# Side-chain replacements in a minibinder against a bacterial DUF1905 domain-containing protein

Target sequence: MPFETTLVRSPGSGGWVFAPVPAEHAPDSAGPFGRVPVTATVDGSTWATSVWRDRRAGWLLAVPARVRRGKDDGDVVTVEVTVDPTRM

Starting binder sequence: MIKFDKEYMAKIIKKEYEKYKKTKDYKEMKKKVAKEIAKKYGVDVKMGSMDDDKDYKGVVIAFKDKKTGDITTFFFRLDKKTGEVKQDNN

Here is the predicted structure of the unmutated complex.
Amino acid sequence: MPFETTLVRSPGSGGWVFAPVPAEHAPDSAGPFGRVPVTATVDGSTWATSVWRDRRAGWLLAVPARVRRGKDDGDVVTVEVTVDPTRM
Amino acid sequence: MIKFDKEYMAKIIKKEYEKYKKTKDYKEMKKKVAKEIAKKYGVDVKMGSMDDDKDYKGVVIAFKDKKTGDITTFFFRLDKKTGEVKQDNN
């Protein structure tokens, strides 16, 4: 099920932007480190990636600049993540 | 197209982990790993904190292309006791 989330820019250099994944939309099971391969869709752009559980921030999806198309920290995106069992 | 050497990355993670065991400064370890790998490849690099357990730390190394903003990630498992690092499967 798609959900809305607010993009967050990571502190520090490099300008890394993440989409937090609420627990109710996060994968139910995780690999040994809380990493799950997924097919992600953000605002209609779909690509293969992984989500991982950050110890402080919860589940995170890194969003490439070409996917977010100018959206940045504080902007809302529509996200869907689907576990890719072929890459587990 | 950049060809990333996962064995090299694992070596750098192990080296900095050995220093971390003495300093207990994980934030500094992450910065040093990212800096050294970024210097080799000429791209922005971030080392992320993943969940860990009693025996292992999970490590993500993310690369960002400065022109396109495309992101590539590699995942590693670090054995807390031995310091051995290997790539986790995608």

The site on the DUF1905 protein combined aromatic residues (Trp16, Phe18, Phe33, Trp52) with arginines (Arg35, Arg53, Arg55, Arg66), mostly on strands and loops. The 90-residue binder faced it with three strands. All structures and effects on binding were computed with a model, not measured. Each candidate carried replacements in the binder and was compared with its parent, the best design up to that point.

1. V45A/D52E/A62L came out far ahead of the starting design in the prediction and became the parent. On binder strand 2, Ala62 had rested against target Trp16, whereas Leu62 reached both Trp16 and Trp52. The strand 1 replacements changed little: Ala45 still grazed target Trp16, and Glu52 kept the salt bridge to target Arg55. Better hydrophobic filling by leucine probably outweighed a lost backbone hydrogen bond between binder Gly69 and target Ala65, although its effect was not isolated.

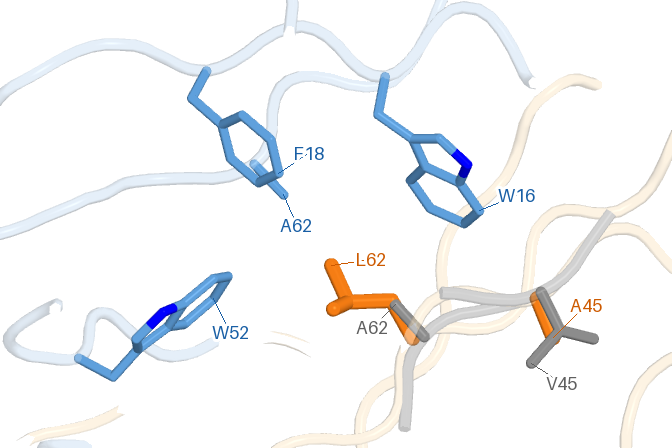
A62L and V45A, with old side chains in gray, new ones in orange, and target Trp16, Phe18, Trp52 and Ala62 in blue. Each close-up shows one of several predicted models, with close polar atoms joined by dashes; the discussion ignores those that don't recur across predictions.

2. S49K/L62V/G69M fell far behind in the prediction. The binder docked differently, with Val62 against target Phe33 and Trp52 and away from Trp16. Binder Lys49 only brushed the target, and Met69 found no lasting partner. The shorter valine may have been unable to span both tryptophans.

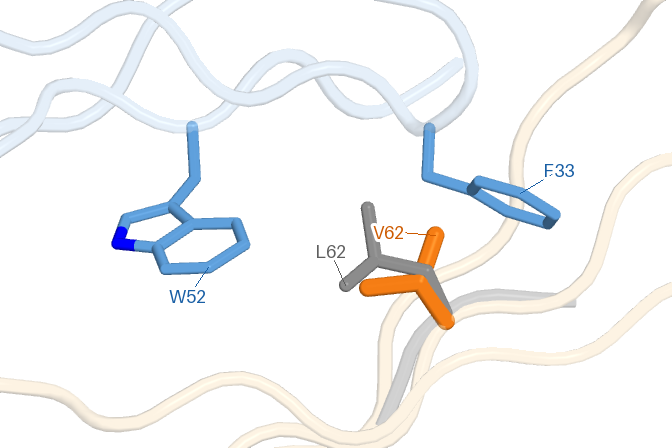
L62V near target Phe33 and Trp52, with the old binder laid onto the new pose.

3. I71Y/F75V was much less likely to bind, by the model. On binder strand 3, Tyr71 retained the isoleucine's partners and added target Val63, but Val75 held only target Arg35, giving up Ser50 and Trp52. Binder Asp51 also lost its backbone pairing with target Arg53. Removing the phenyl ring plausibly left a gap that the extra contact could not offset.

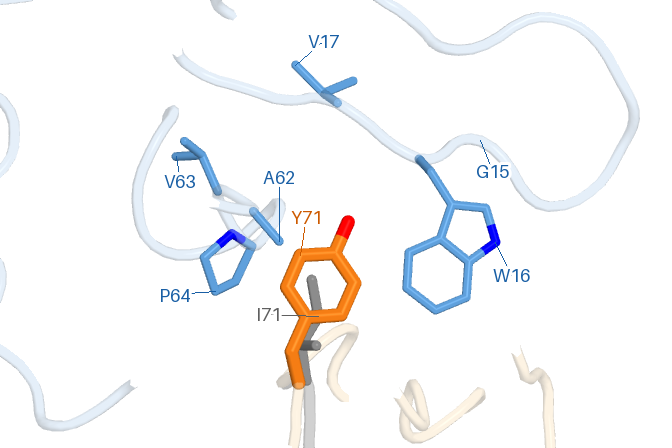
I71Y among target Trp16, Ala62, Val63 and Pro64.

4. L62F/F75R ended far behind in the prediction, and the model could not place the binder reliably. In the parent, binder Leu62 and Phe75 had both touched target Trp52, and Phe75 also lay against target Arg35. A rigid ring at 62 may have crowded the site, while arginine at 75 would have brought like charges together.

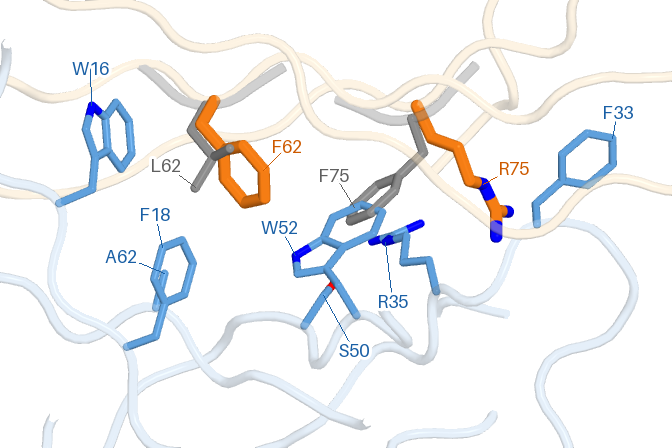
F75R and L62F with target Trp16, Phe18, Arg35 and Trp52.

5. D70Q/N90D came out behind in the prediction. Binder Asp70, on strand 3, had formed a salt bridge with target Arg66, which neutral Gln70 merely skimmed. The binder's terminal residue 90 was marginal to the interface before and after, so the missing charge pair seemed the likelier cause.

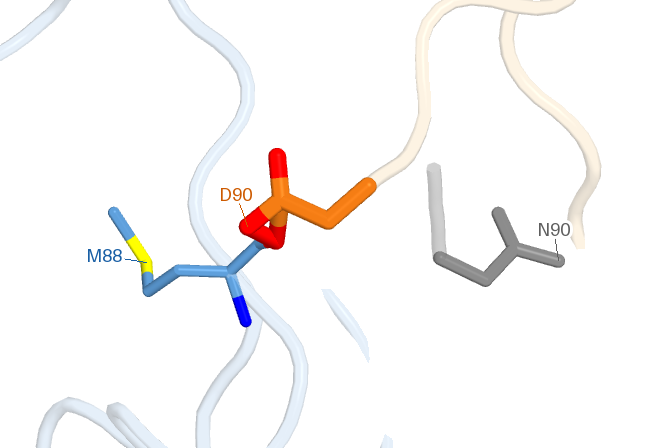
N90D near target Met88, with the old binder laid onto the new pose.

6. L62M/T68W/I71Y made binding much less likely, by the model, and yielded no dependable arrangement of the complex. Binder Leu62 and Ile71 had shared target Trp16, while Thr68, in a binder loop, had scarcely met target Arg66. Longer or bulkier side chains may have spoiled that fit, but no new contacts were available to confirm it.

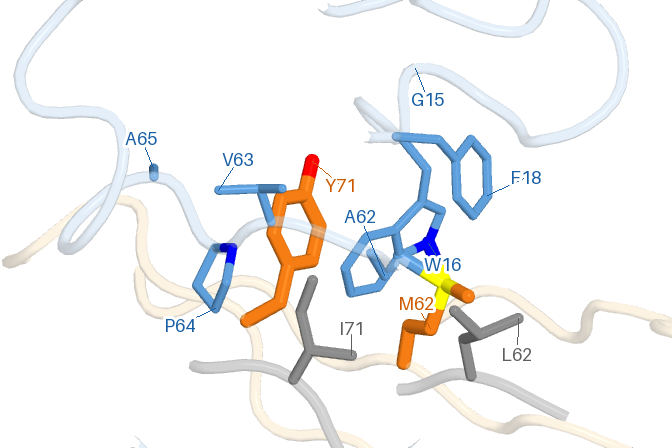
I71Y and L62M with target Trp16, Phe18, Ala62 and Pro64.

7. F63M/D70N/F75Y finished far behind in the prediction. Binder Met63, like the phenylalanine before it, hardly touched target Trp16. Asn70 gave up the salt bridge to target Arg66, and Tyr75 stayed on target Arg35 and Ser50 but left Trp52. Either loss could have mattered, and a new backbone hydrogen bond from binder Ser49 to target Arg55 did not compensate.

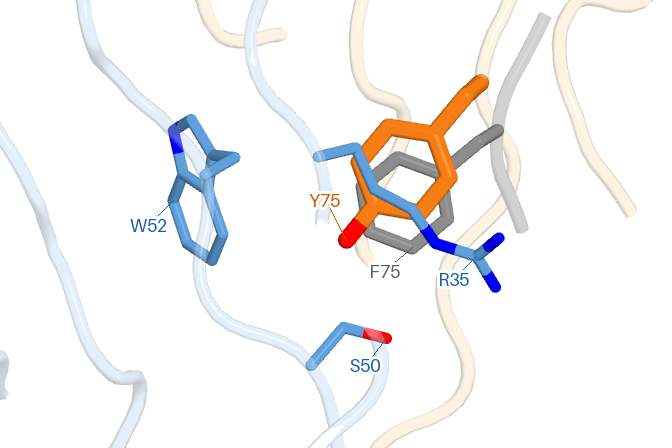
F75Y beside target Arg35, Ser50 and Trp52.

8. K57M/K64I/D70A was far less likely to bind, by the model, which found no convincing placement. Binder Lys57 had lacked a steady partner, but Lys64, also on strand 2, had hydrogen-bonded to the backbone of target Gly14 and Gly15 while lying against Trp16. An isoleucine side chain cannot donate those bonds, nor can alanine pair with target Arg66, so two polar anchors were probably removed together.

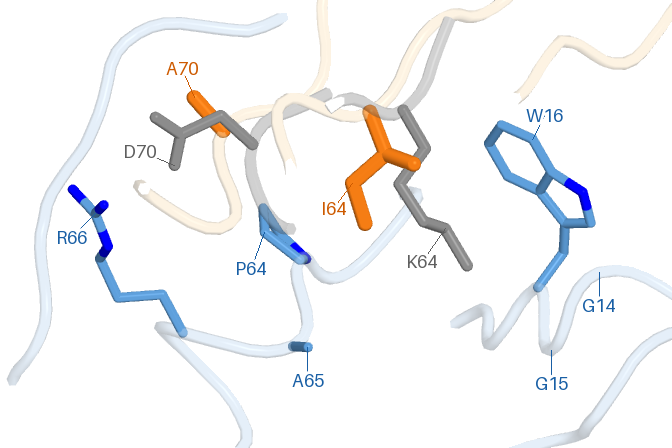
K64I and D70A laid onto the parent's pose, near target Gly14, Gly15, Trp16 and Arg66.

9. F63S/N89Q came out ahead in the prediction and was carried forward as the parent. Ser63, on binder strand 2, remained at the fringe of target Trp16. In the binder's terminal loop, Asn89 had made a backbone hydrogen bond to target Arg35, whereas Gln89 only grazed Arg35, Arg87 and Met88. These contacts did not explain the gain.

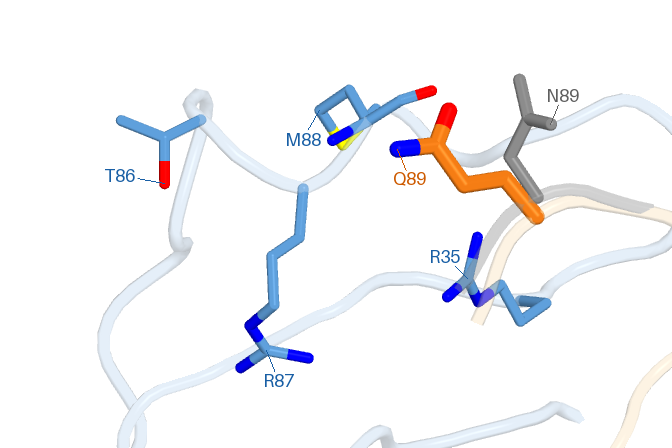
N89Q near target Arg35, Arg87 and Met88.

10. S49I/M50D dropped far behind in the prediction, with no reliable docking. On binder strand 1, Ser49 had made only glancing contacts, but Met50 had nestled against target Phe33, Arg35 and Trp52. A short, charged aspartate would be costly to bury beside those rings, although the isoleucine may also have contributed.

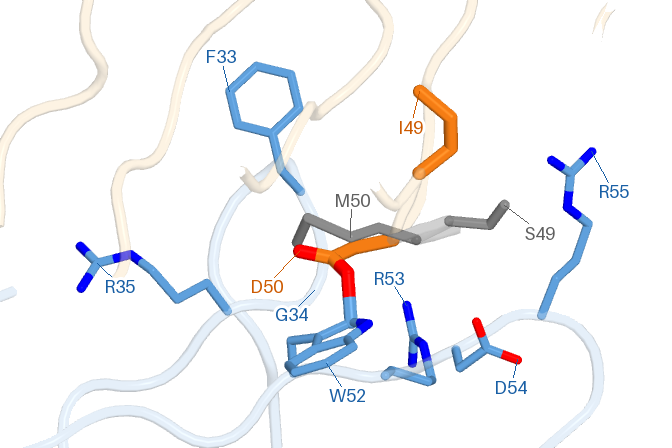
M50D and S49I with target Phe33, Arg35, Trp52 and Arg53.

11. Y56F/S63V/Q89N was more likely to bind, by the model, and became the parent. Phe56, on binder strand 2, touched target Phe33 more lightly than tyrosine had, while Val63 and the restored Asn89 stayed peripheral. Elsewhere, Tyr26 on binder helix 2 gained a hydrogen bond to target Asp54 and contact with Arg56. Binder Lys46 left target Phe18 and bonded to the backbone of Pro11, and binder Met50 withdrew from target Phe33 and Arg35. The benefit may therefore have been indirect.

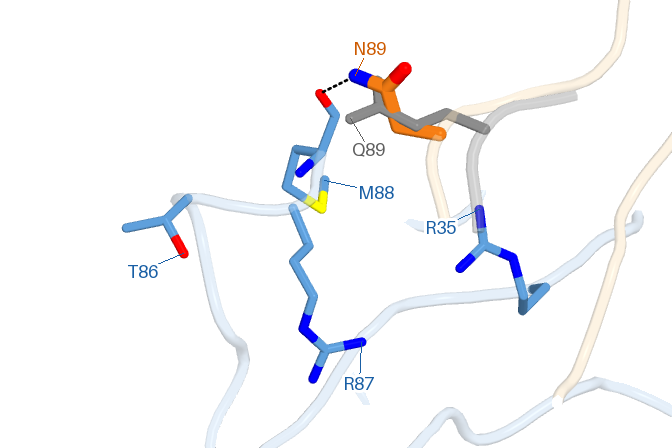
Q89N near target Arg35, Arg87 and Met88.

12. Y26S/K46Y/F56I fell behind in the prediction. Binder Ser26 no longer reached target Asp54 or Arg56, and Tyr46 traded the bond to target Pro11 for contact with Phe18. Ile56 settled against target Phe33, but binder strand 1 lost hydrogen bonds to target Trp52 and Arg53 and the salt bridge from its Asp51 to target Arg55. New backbone bonds to target Trp16 and Arg55 apparently did not repay these losses.

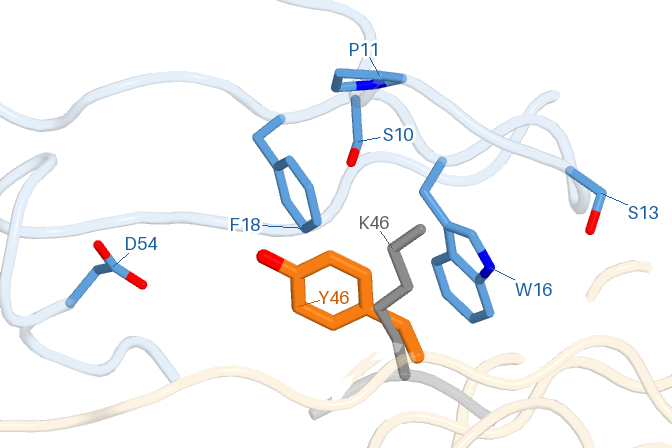
K46Y among target Ser10, Pro11, Trp16 and Phe18.

13. K46F/L62A/T73L left the candidate much less likely to bind, by the model. The binder adopted another orientation, with Phe46 and Ala62 at target Phe33 instead of Trp16. Position 73, on binder strand 3, moved from target Arg35 and Ser50 to Trp52 and Asp54. Losing both the lysine's hydrogen bond and the leucine's bulk may have released the original arrangement.

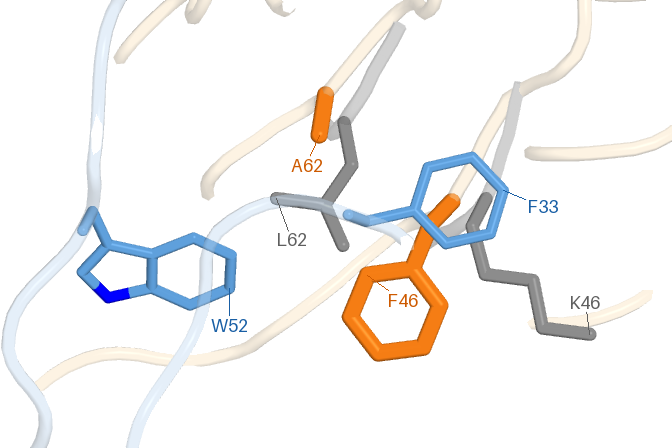
K46F and L62A near target Phe33 and Trp52, with the old binder laid onto the new pose.

14. Y20N/F75Y came out far behind in the prediction. Position 20, on binder helix 1, had no persistent target contact in either form. Binder Phe75 had covered target Phe33, Gly34 and Arg35, whereas Tyr75 sat on Arg35 and Ser50, and the hydrogen bonds from binder Tyr26 and Lys46 disappeared. Together with candidate 7, this suggested that the added hydroxyl was poorly accommodated, though Asn20 might also have disturbed the binder's fold.

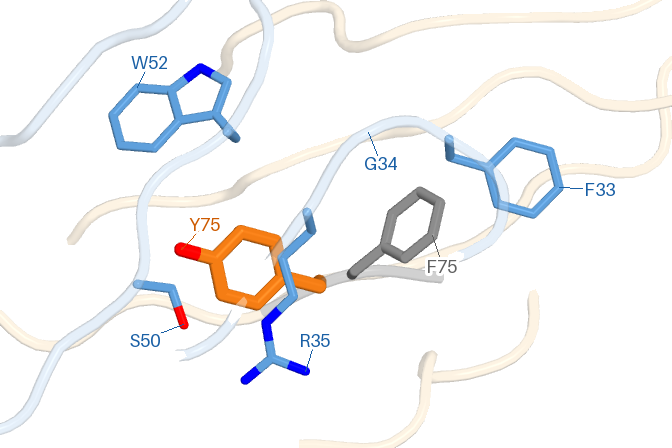
F75Y with target Phe33, Gly34, Arg35 and Ser50.

15. K46S/D51W/D70Q was much less likely to bind, by the model, and its position on the target was uncertain. In the parent, binder Lys46 had bonded to target Pro11, while binder Asp51 and Asp70 had paired with target Arg55 and Arg66, respectively. Shortening the lysine and removing both acids probably stripped away interactions that oriented the binder.

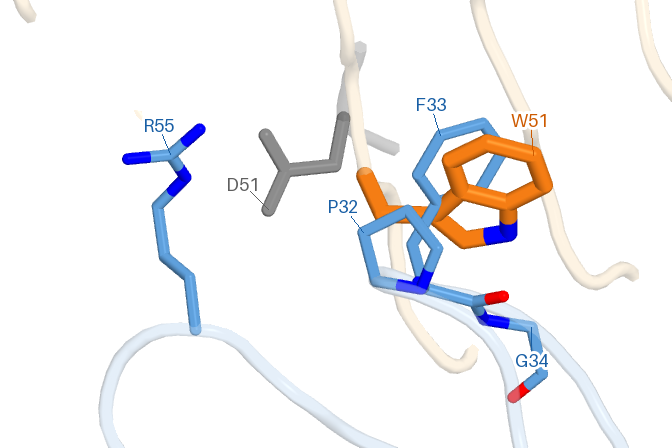
D51W laid onto the parent's pose, near target Phe33 and Arg55.

16. D70E/T73P/N89D landed far behind in the prediction. Binder Glu70 preserved the salt bridge to target Arg66, and Asp89 gained a backbone hydrogen bond to target Arg35. However, Pro73 only skirted target Thr49 and Ser50, where threonine had pressed against Arg35 and Ser50, and binder Tyr26 and Lys46 lost their hydrogen bonds. Proline, which lacks a backbone amide hydrogen, plausibly distorted strand 3.

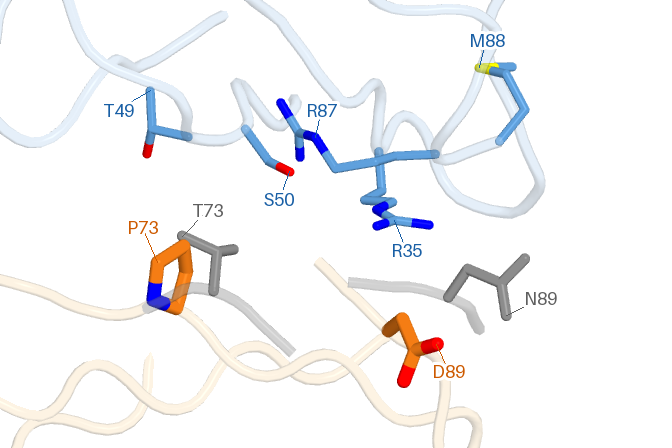
T73P and N89D with target Arg35, Thr49, Ser50 and Arg87.

Candidate 11 was the best design overall and stood far ahead of the start in the prediction, with a confidently modelled interface. Its net replacements were V45A/D52E/Y56F/A62L/F63V.

Final binder sequence: MIKFDKEYMAKIIKKEYEKYKKTKDYKEMKKKVAKEIAKKYGVDAKMGSMDEDKDFKGVVILVKDKKTGDITTFFFRLDKKTGEVKQDNN

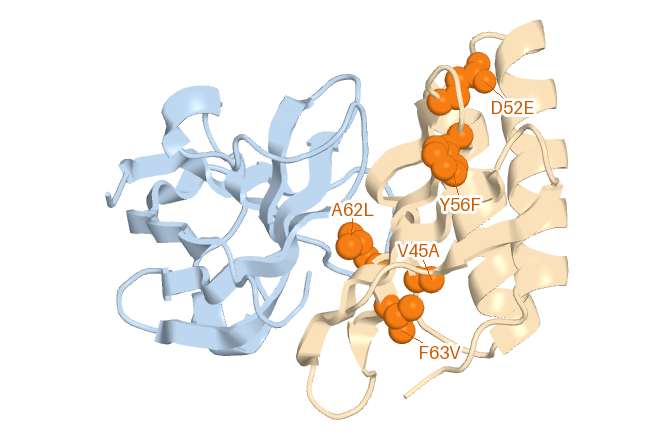
The final complex, with the target in pale blue, the binder in pale orange and side chains differing from the start as orange spheres.

The predictions favored a closely fitted hydrophobic center on the binder: Leu62 across target Trp16, Phe18 and Trp52, Ile71 against target Trp16, Ala62 and Pro64, and Phe75 over target Phe33, Gly34 and Arg35. Around it they favored acids at binder positions 51 and 70 for target Arg55 and Arg66, and lysines at 46 and 64 for the backbone of the target loop from Pro11 to Gly15. Binder Tyr26 added a hydrogen bond to target Asp54, and binder Thr73 offered a strand-compatible side chain beside target Ser50.

Because replacements always came in groups, these individual preferences remained inferences. Peripheral binder positions 63 and 89 tolerated some variation. The predictions disfavored candidates that exchanged Leu62 for smaller, aromatic or more flexible residues, enlarged Ile71, replaced Phe75 even with tyrosine, put aspartate at 50 or proline at 73, or removed the surrounding salt bridges and hydrogen bonds.